Shaping a nanobody against a Zoogloea helix-turn-helix regulator

The target is a helix-turn-helix transcriptional regulator from Zoogloea, or possibly one domain of it.

Target sequence: MWEDRIVCRLRNSSYRRRNGLDAAAAFGKVLRRLRRQRGLTQEQLGLESDLRRTYVSVLELGRQQPSLTTILKLAAALGEPPGALVDLAADELRRGHHKPRQS

The binder is a nanobody, numbered sequentially along its chain.

Starting sequence: EVQLAESGGGLVEPGGSLRLSCAASGRIGSSSRLGWGRQAPGKQRELVATIRSDGTTRYVDSVKGRFTISRDNAKNTVYLQMNSLKPEDTAVYYCNAKDLSLASPGYTSWGQGTQVTVSS

Folding the sequences together gives this model.
Amino acid sequence: MWEDRIVCRLRNSSYRRRNGLDAAAAFGKVLRRLRRQRGLTQEQLGLESDLRRTYVSVLELGRQQPSLTTILKLAAALGEPPGALVDLAADELRRGHHKPRQS
Amino acid sequence: EVQLAESGGGLVEPGGSLRLSCAASGRIGSSSRLGWGRQAPGKQRELVATIRSDGTTRYVDSVKGRFTISRDNAKNTVYLQMNSLKPEDTAVYYCNAKDLSLASPGYTSWGQGTQVTVSS
Repeated sequence: MWEDRIVCRLRNSSYRRRNGLDAAAAFGKVLRRLRRQRGLTQEQLGLESDLRRTYVSVLELGRQQPSLTTILKLAAALGEPPGALVDLAADELRRGHHKPRQS
Repeated sequence: EVQLAESGGGLVEPGGSLRLSCAASGRIGSSSRLGWGRQAPGKQRELVATIRSDGTTRYVDSVKGRFTISRDNAKNTVYLQMNSLKPEDTAVYYCNAKDLSLASPGYTSWGQGTQVTVSS
């Protein structure tokens, strides 16, 4: 049971979301790899998925986690089932678990 | 499913204008995005302009300000007005339809293409 209230709220996202940052980074790596395999620029993937190019860039850099809706849009744009994107991100997390994180 | 037929391509001098038309047949849902892509010799096909059913348009930077996409829902037709054409715009232009519904498999259709050649 969590104690507090105080406890701060979880607005300290960088520290308390360490696993979330790892997942965002893993998803970003998968996204960049799949995009490049299809010969798409970030601008083209943004047009294909109805997302802004800058948002695609943010996702690939691992700076934000995608929503479920965003995952579905990206999977459709890349011709992948949505479960495959999630599975690949999970695989990436397992490999990156042994490596120092880049700051 | 939707089927797409492009027309309006041709040979034009630099600085000239062309208007491409795309007749769509079959079901076009309210969640569909229409668009135009192009494929220059030796390059991959790329989207250049899109328009959603609510009228929202997007363009790649290389054509922004020169190309205008529009749609006529009553005629089931999408247009691409191309002004200030440059030799770099030479390509086969394809009409594109994409189902944006998240309940669908994200179906995408392309037409057969119409050639646009910009040369002096």

The site on the target includes a helical stretch bearing Glu43, Gln44, Leu47 and Glu48, loop residues such as Gly39, Asp50 and Leu51, and a helical patch of Thr69, Leu72, Lys73 and Ala76. Every structure and binding effect here is a computed estimate, and none has been measured. Each mutant is built from and compared with the template, meaning the best design so far.

What does R58A do? The binder's Arg58, in CDR2, forms a salt bridge with target Asp50, rests against target Leu47 and hydrogen-bonds to the backbone of Gly46 and Leu51. The mutant is predicted to bind worse. It has no reliable placement on the target, probably because alanine's lone methyl group cannot stand in for those contacts.

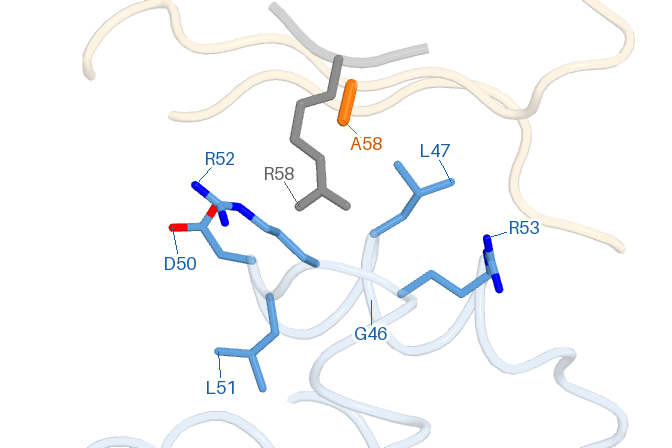
R58A is shown near target Leu47, Asp50 and Leu51, with the old side chain gray, the new one orange and the target blue. In every panel, a dashed line is a polar contact in that particular model; the text counts only contacts that most of the models share.

How does G106T fare? Gly106, in the binder's CDR3, has no lasting contact with the target. Computed binding is essentially unchanged. Threonine also stays clear of the target, and a new salt bridge from binder Lys98 to target Glu48 brings no net gain.

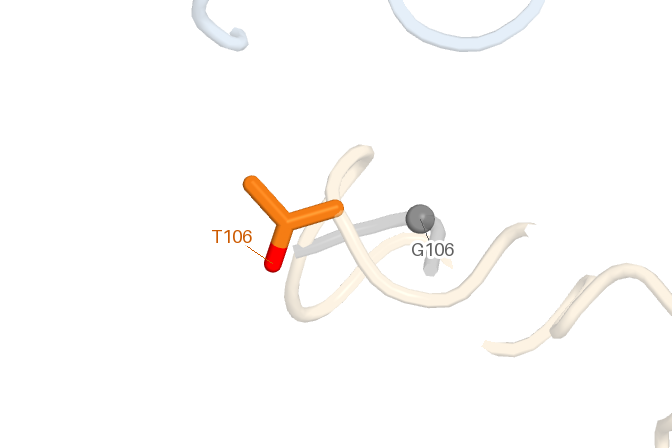
G106T is shown with the old binder overlaid on the new pose and no target residue close enough to draw.

What about G106A, a smaller replacement for the same uninvolved glycine? The prediction is again level with the template. Alanine grazes target Ala76, and binder Lys98 hydrogen-bonds to the backbone of target Glu48. Position 106 seems too peripheral for a small side chain to matter.

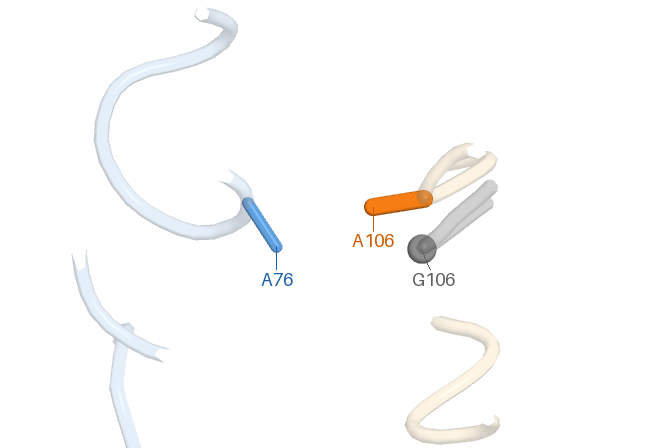
G106A is shown beside target Ala76.

What happens with R52Y? The binder's Arg52, in CDR2, lies against target Asp50 and forms a salt bridge with it. The mutant performs about the same in silico. Tyrosine presses against Asp50 and hydrogen-bonds to it, while binder Arg33 picks up a salt bridge to that aspartate, which may offset the lost charge pair. Arg52 stays in the template.

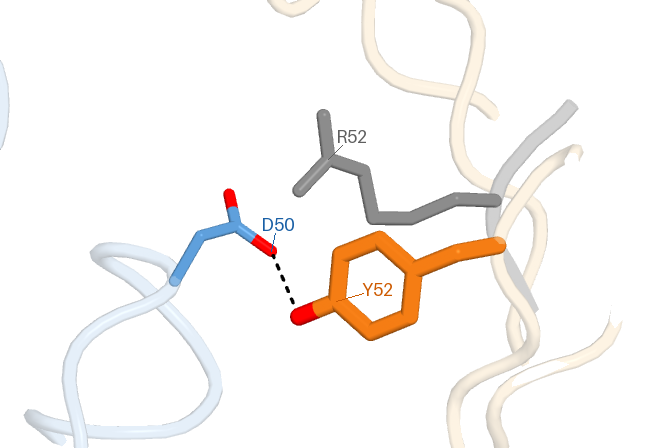
R52Y is shown beside target Asp50.

How does R52K, with another positive residue in place of that Asp50 partner, compare? It is predicted to bind better and becomes the template. Lysine keeps the salt bridge, although the binder loses hydrogen bonds from Arg33 to the Glu48 backbone and from Arg58 to the Gly46 backbone. The slimmer charged tip may fit more comfortably, but the contacts alone do not explain the gain.

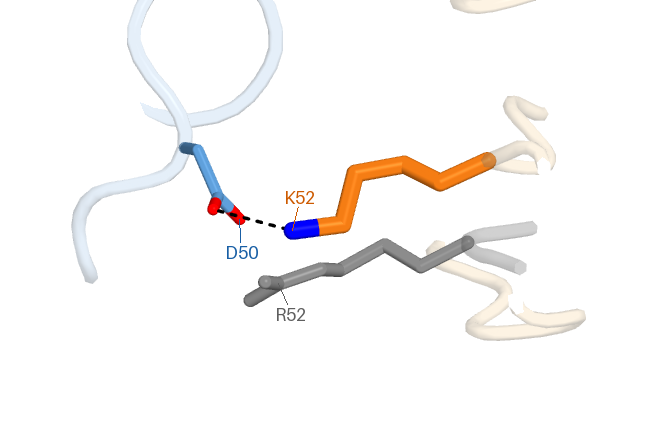
R52K is shown beside target Asp50.

What follows from S32I? Ser32, in the binder's CDR1, does not regularly touch the target. Computed binding goes up, and Ile32 is carried forward. Isoleucine makes no steady contact either, so any benefit is presumably indirect, perhaps through the shape of the loop next to binder Arg33.

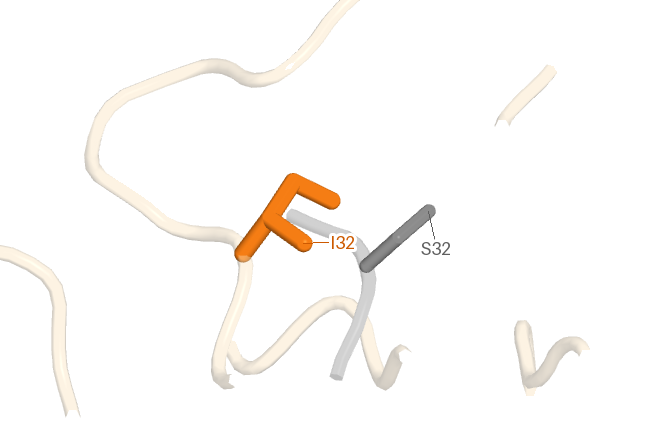
S32I is shown with no target residue near enough to draw.

And T56I? Thr56, in the binder's CDR2, also sits away from the target. The prediction hardly moves, and the template keeps threonine. Isoleucine finds no partner, so its extra hydrophobic surface apparently goes unused.

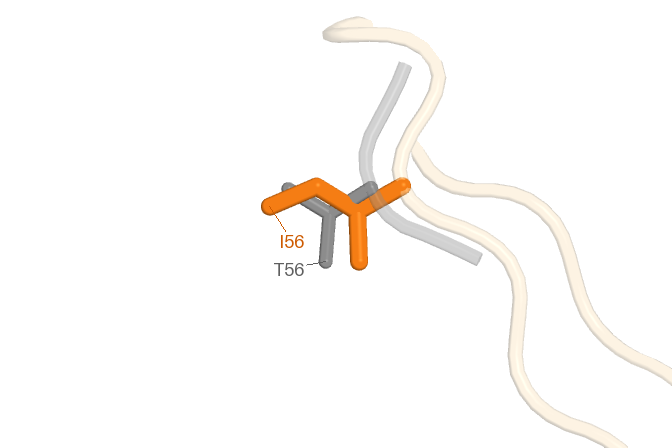
T56I is shown with no target residue within drawing range.

What is the effect of P105I? Pro105, in the binder's CDR3, only brushes target Ala76. The mutant ties with the template in silico and is set aside. Isoleucine settles against target Leu72 and Ala76, but the backbone of binder Leu47 loses its hydrogen bond to target Gln44. The two changes may cancel.

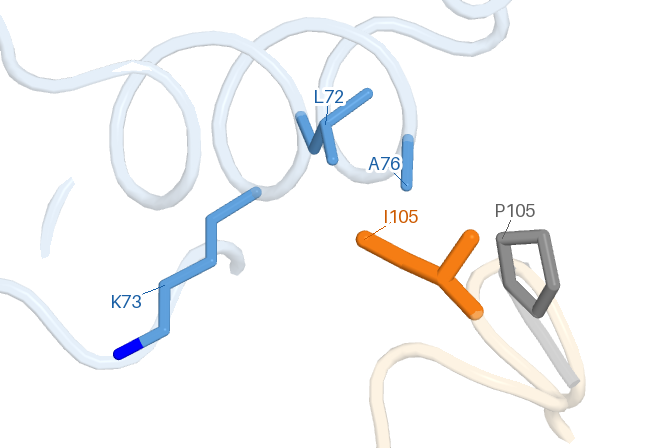
P105I is shown with target Leu72, Lys73 and Ala76.

What if R33Q, K52L and L102I are made together? In the template, Arg33 hydrogen-bonds to the backbone of target Leu47, Lys52 pairs with Asp50, and Leu102 in CDR3 lies against Thr69, Leu72 and Lys73. This mutant comes out far behind in the prediction, with no dependable binding pose. Removing two positive charges that face an acidic surface is a plausible cause, though the replacements cannot be judged separately.

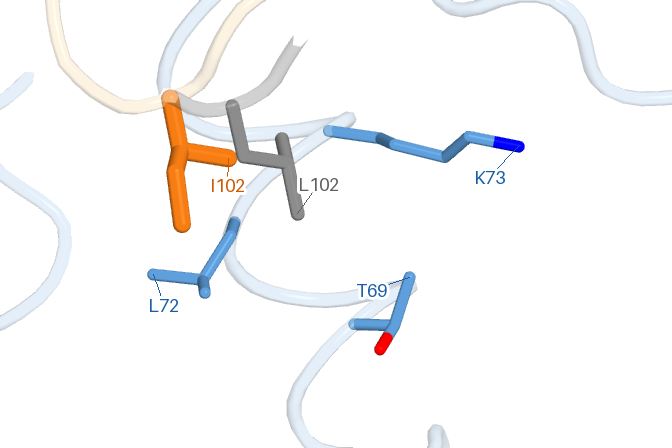
L102I is shown with target Thr69, Leu72 and Lys73.

How do P105I, G106R and T108N perform as a set? In the template's CDR3, Pro105 and Gly106 just skim target Ala76, and Thr108 has no regular partner. The combination is computed to be favorable, and all three enter the template. Ile105 rests on Ala76, Arg106 makes no steady contact, and Asn108 grazes target Glu48. In the framework, binder Gln44 gains a hydrogen bond to the backbone of target Gly39, while binder Leu47 loses its bond to target Gln44. P105I alone made no predicted difference, so the gain seems to need at least one companion, but which is unknown.

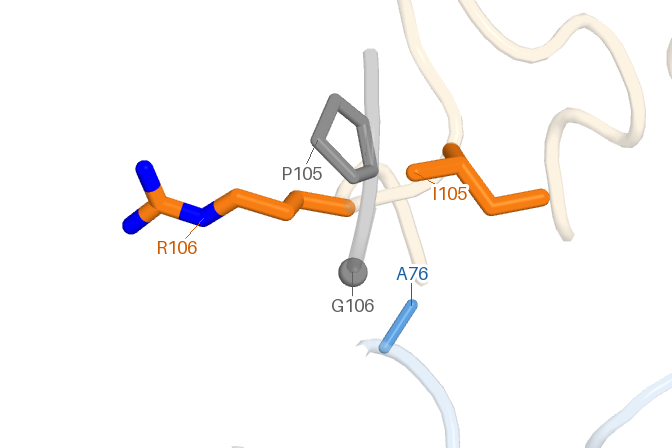
P105I and G106R are shown with target Ala76.

What comes of combining R58N, K98D and L102V? The binder's Arg58 now touches target Leu47 and bonds to the Leu51 backbone, Lys98 lightly touches Glu48, and Leu102 covers Thr69 and Leu72. Computed binding goes down sharply, and no trustworthy pose emerges. Aspartate near target Glu48 could be repelled, and the other two replacements shorten contacting side chains, but no single one can be blamed.

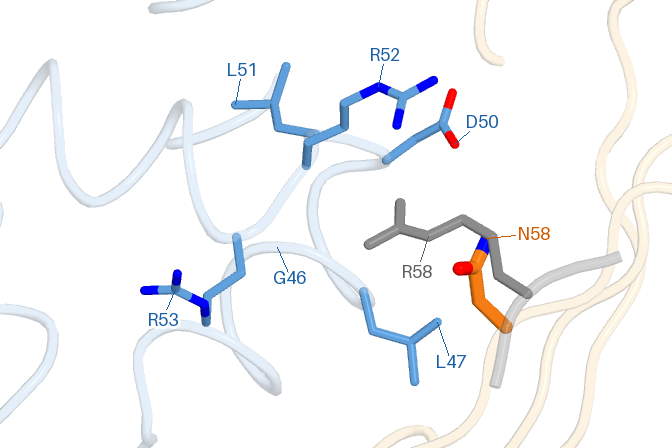
R58N is shown with the target stretch that includes Leu47, Asp50 and Leu51.

What does L102T do on its own? The binder's Leu102 sits against target Thr69 and Leu72. The mutant underperforms in silico. Threonine hardly reaches either residue, and new contacts elsewhere, such as binder Ile105 against target Lys73, do not compensate. The patch probably prefers a longer nonpolar side chain that can cover Leu72.

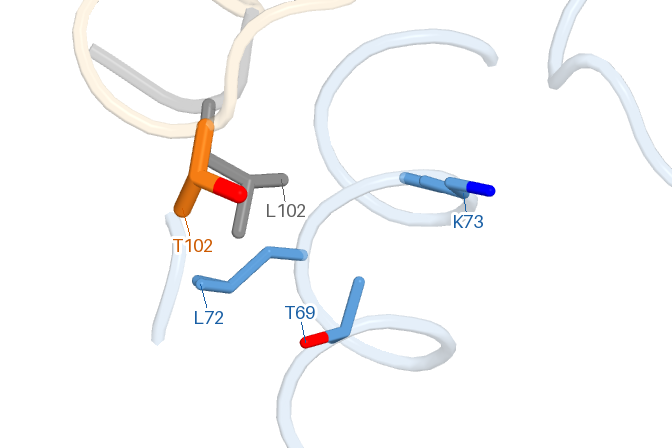
L102T is shown with target Thr69, Leu72 and Lys73.

How does R33Y turn out? Arg33, in the binder's CDR1, donates a hydrogen bond to the backbone of target Leu47. The mutant is predicted to bind far worse. Tyrosine instead leans on target Asp50 and hydrogen-bonds to it, while binder Leu100 loses its contact with that aspartate. Binder Arg58 and Lys98 gain salt bridges, yet these apparently cannot replace arginine's hold on the backbone near the end of a target helix, where exposed carbonyls tend to suit a positive charge.

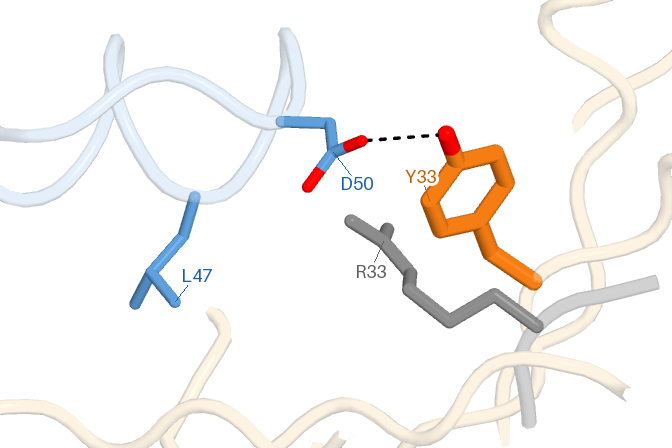
R33Y is shown with target Leu47 and Asp50.

What about R58T, replacing the arginine that touches target Leu47 and bonds to the Leu51 backbone? Predicted binding stays about level, and the template is unchanged. Threonine keeps the Leu47 contact without the bond to Leu51, and the backbone of binder Leu47 regains its hydrogen bond to target Gln44. In this template, then, position 58 does not appear to require a positive charge.

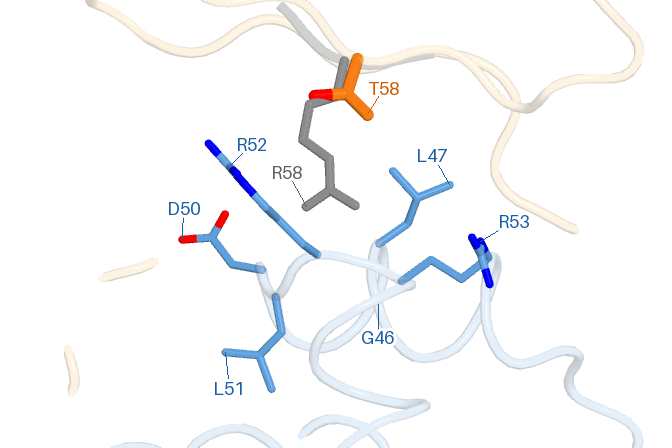
R58T is shown near target Leu47, Asp50 and Leu51.

Where does I32Y lead? The binder's Ile32 has no persistent target contact. The replacement is computed to be unfavorable. Tyrosine makes no such contact either, and binder Gln44 loses its hydrogen bond to target Gly39. The ring might disturb CDR1 where isoleucine suits it, but the contacts offer no direct explanation.

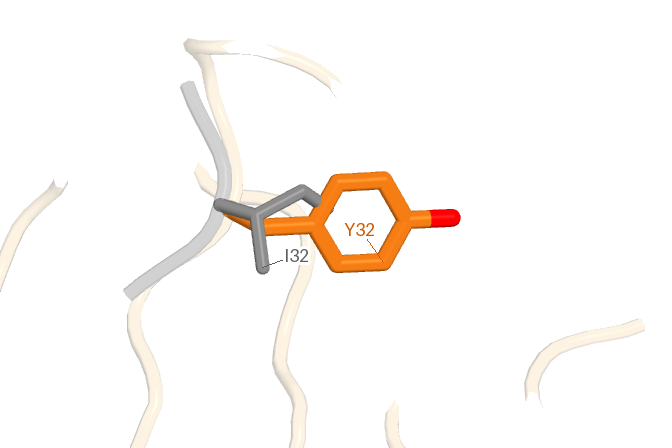
I32Y is shown with no target residue close enough to include.

How does R58L compare, again replacing the binder's contact with target Leu47 and the Leu51 backbone? It falls far behind in the prediction. Leucine lies against target Leu47 and Asp50, and binder Gln44 loses its bond to target Gly39. Threonine also gives up the Leu51 bond, so that loss is unlikely to be the whole reason. A bulky nonpolar group may crowd Asp50 and shield it from water while offering no polar partner.

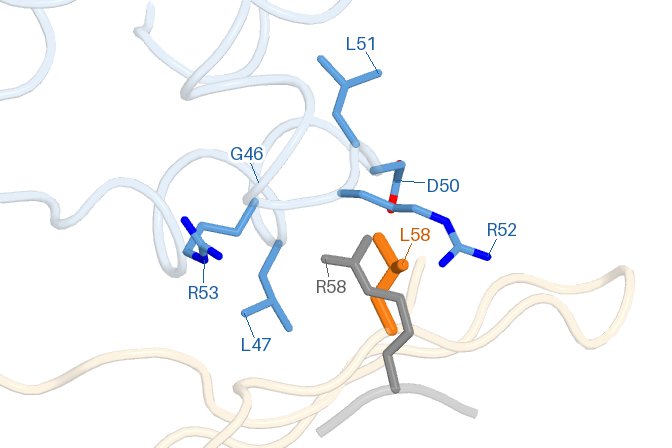
R58L is shown with target Leu47, Asp50, Leu51 and their neighbors.

What happens when L100P, L102F and N108H arrive together? In the template's CDR3, Leu100 lies against target Asp50, Leu102 covers Thr69 and Leu72, and Asn108 brushes Glu48. The mutant underperforms by a wide margin in silico. The binder shifts on the target: Pro100 loses contact, Phe102 keeps only Leu72, and His108 rests on Glu48 and hydrogen-bonds to it. Proline could reshape the loop, or the phenyl ring could displace it, but their effects cannot be separated.

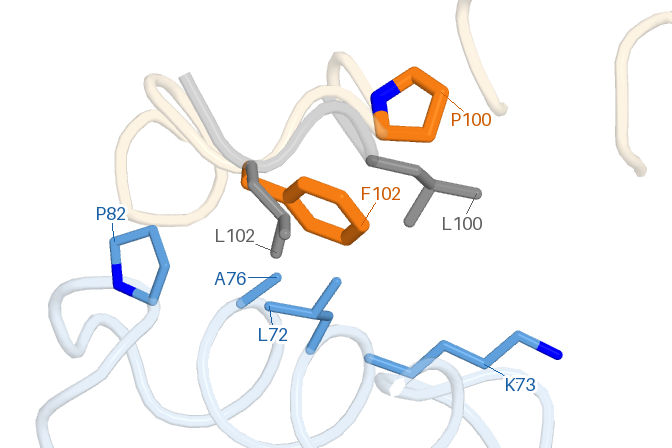
L102F and L100P are shown with the old binder overlaid on the new pose, alongside target Leu72, Lys73, Ala76 and Pro82.

What does R33N do to the binder, whose Arg33 bonds to the backbone of target Leu47? Computed binding drops steeply. Asparagine makes no lasting contact, and new salt bridges from binder Arg58 and Lys98 again fail to compensate. Together with the tyrosine result, this suggests that hydrogen-bonding ability is not enough here, and that arginine's reach, charge or both are needed.

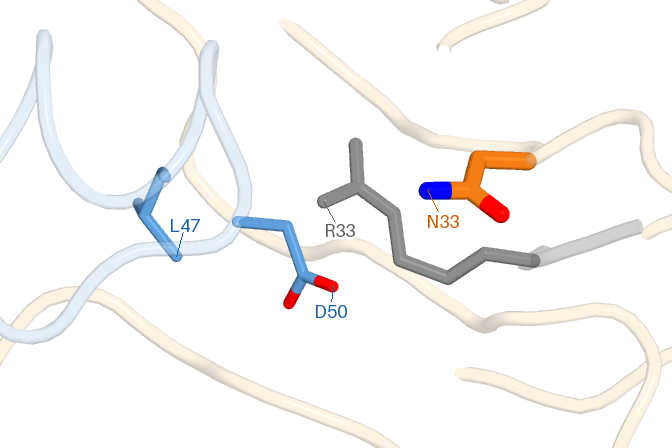
R33N is shown with target Leu47 and Asp50.

The best design overall carries S32I, R52K, P105I, G106R and T108N. It is predicted to bind far better than the starting nanobody, with moderate confidence in the modelled interface.

Final sequence: EVQLAESGGGLVEPGGSLRLSCAASGRIGSSIRLGWGRQAPGKQRELVATIKSDGTTRYVDSVKGRFTISRDNAKNTVYLQMNSLKPEDTAVYYCNAKDLSLASIRYNSWGQGTQVTVSS

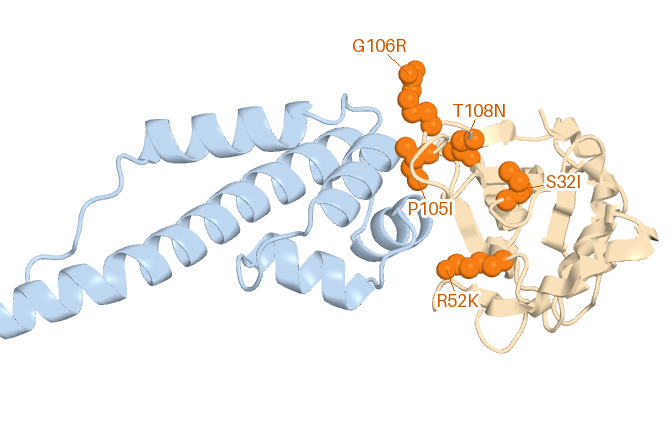
The final complex is shown with the target pale blue, the binder pale orange and the side chains that differ from the start as orange spheres.

What does this target want from a binder? Around its acidic Glu48 and Asp50, the predictions favor arginine at binder position 33, reaching the backbone of target Leu47, and lysine at 52, paired with Asp50. At binder position 58 they favor arginine or threonine resting on target Leu47. On the helical patch they favor leucine at 102 over Thr69 and Leu72, while Ile105, adopted together with Arg106 and Asn108, rests on Ala76. Isoleucine is preferred at 32 despite making no steady contact.

The framework also carries part of the modelled interface, although it was never varied. Binder Gln44 meets target Gly39, binder Glu46 meets target Gln44, and binder Leu47, Val60 and Asp61 lie along the helix bearing target Glu43, Leu47 and Glu48.

The predictions argue against tyrosine or asparagine at binder position 33, alanine or leucine at 58, threonine at 102 and tyrosine at 32. They also caution against changing several contacting residues at once, and against assuming that a new salt bridge or hydrophobic contact will make up for one that is lost.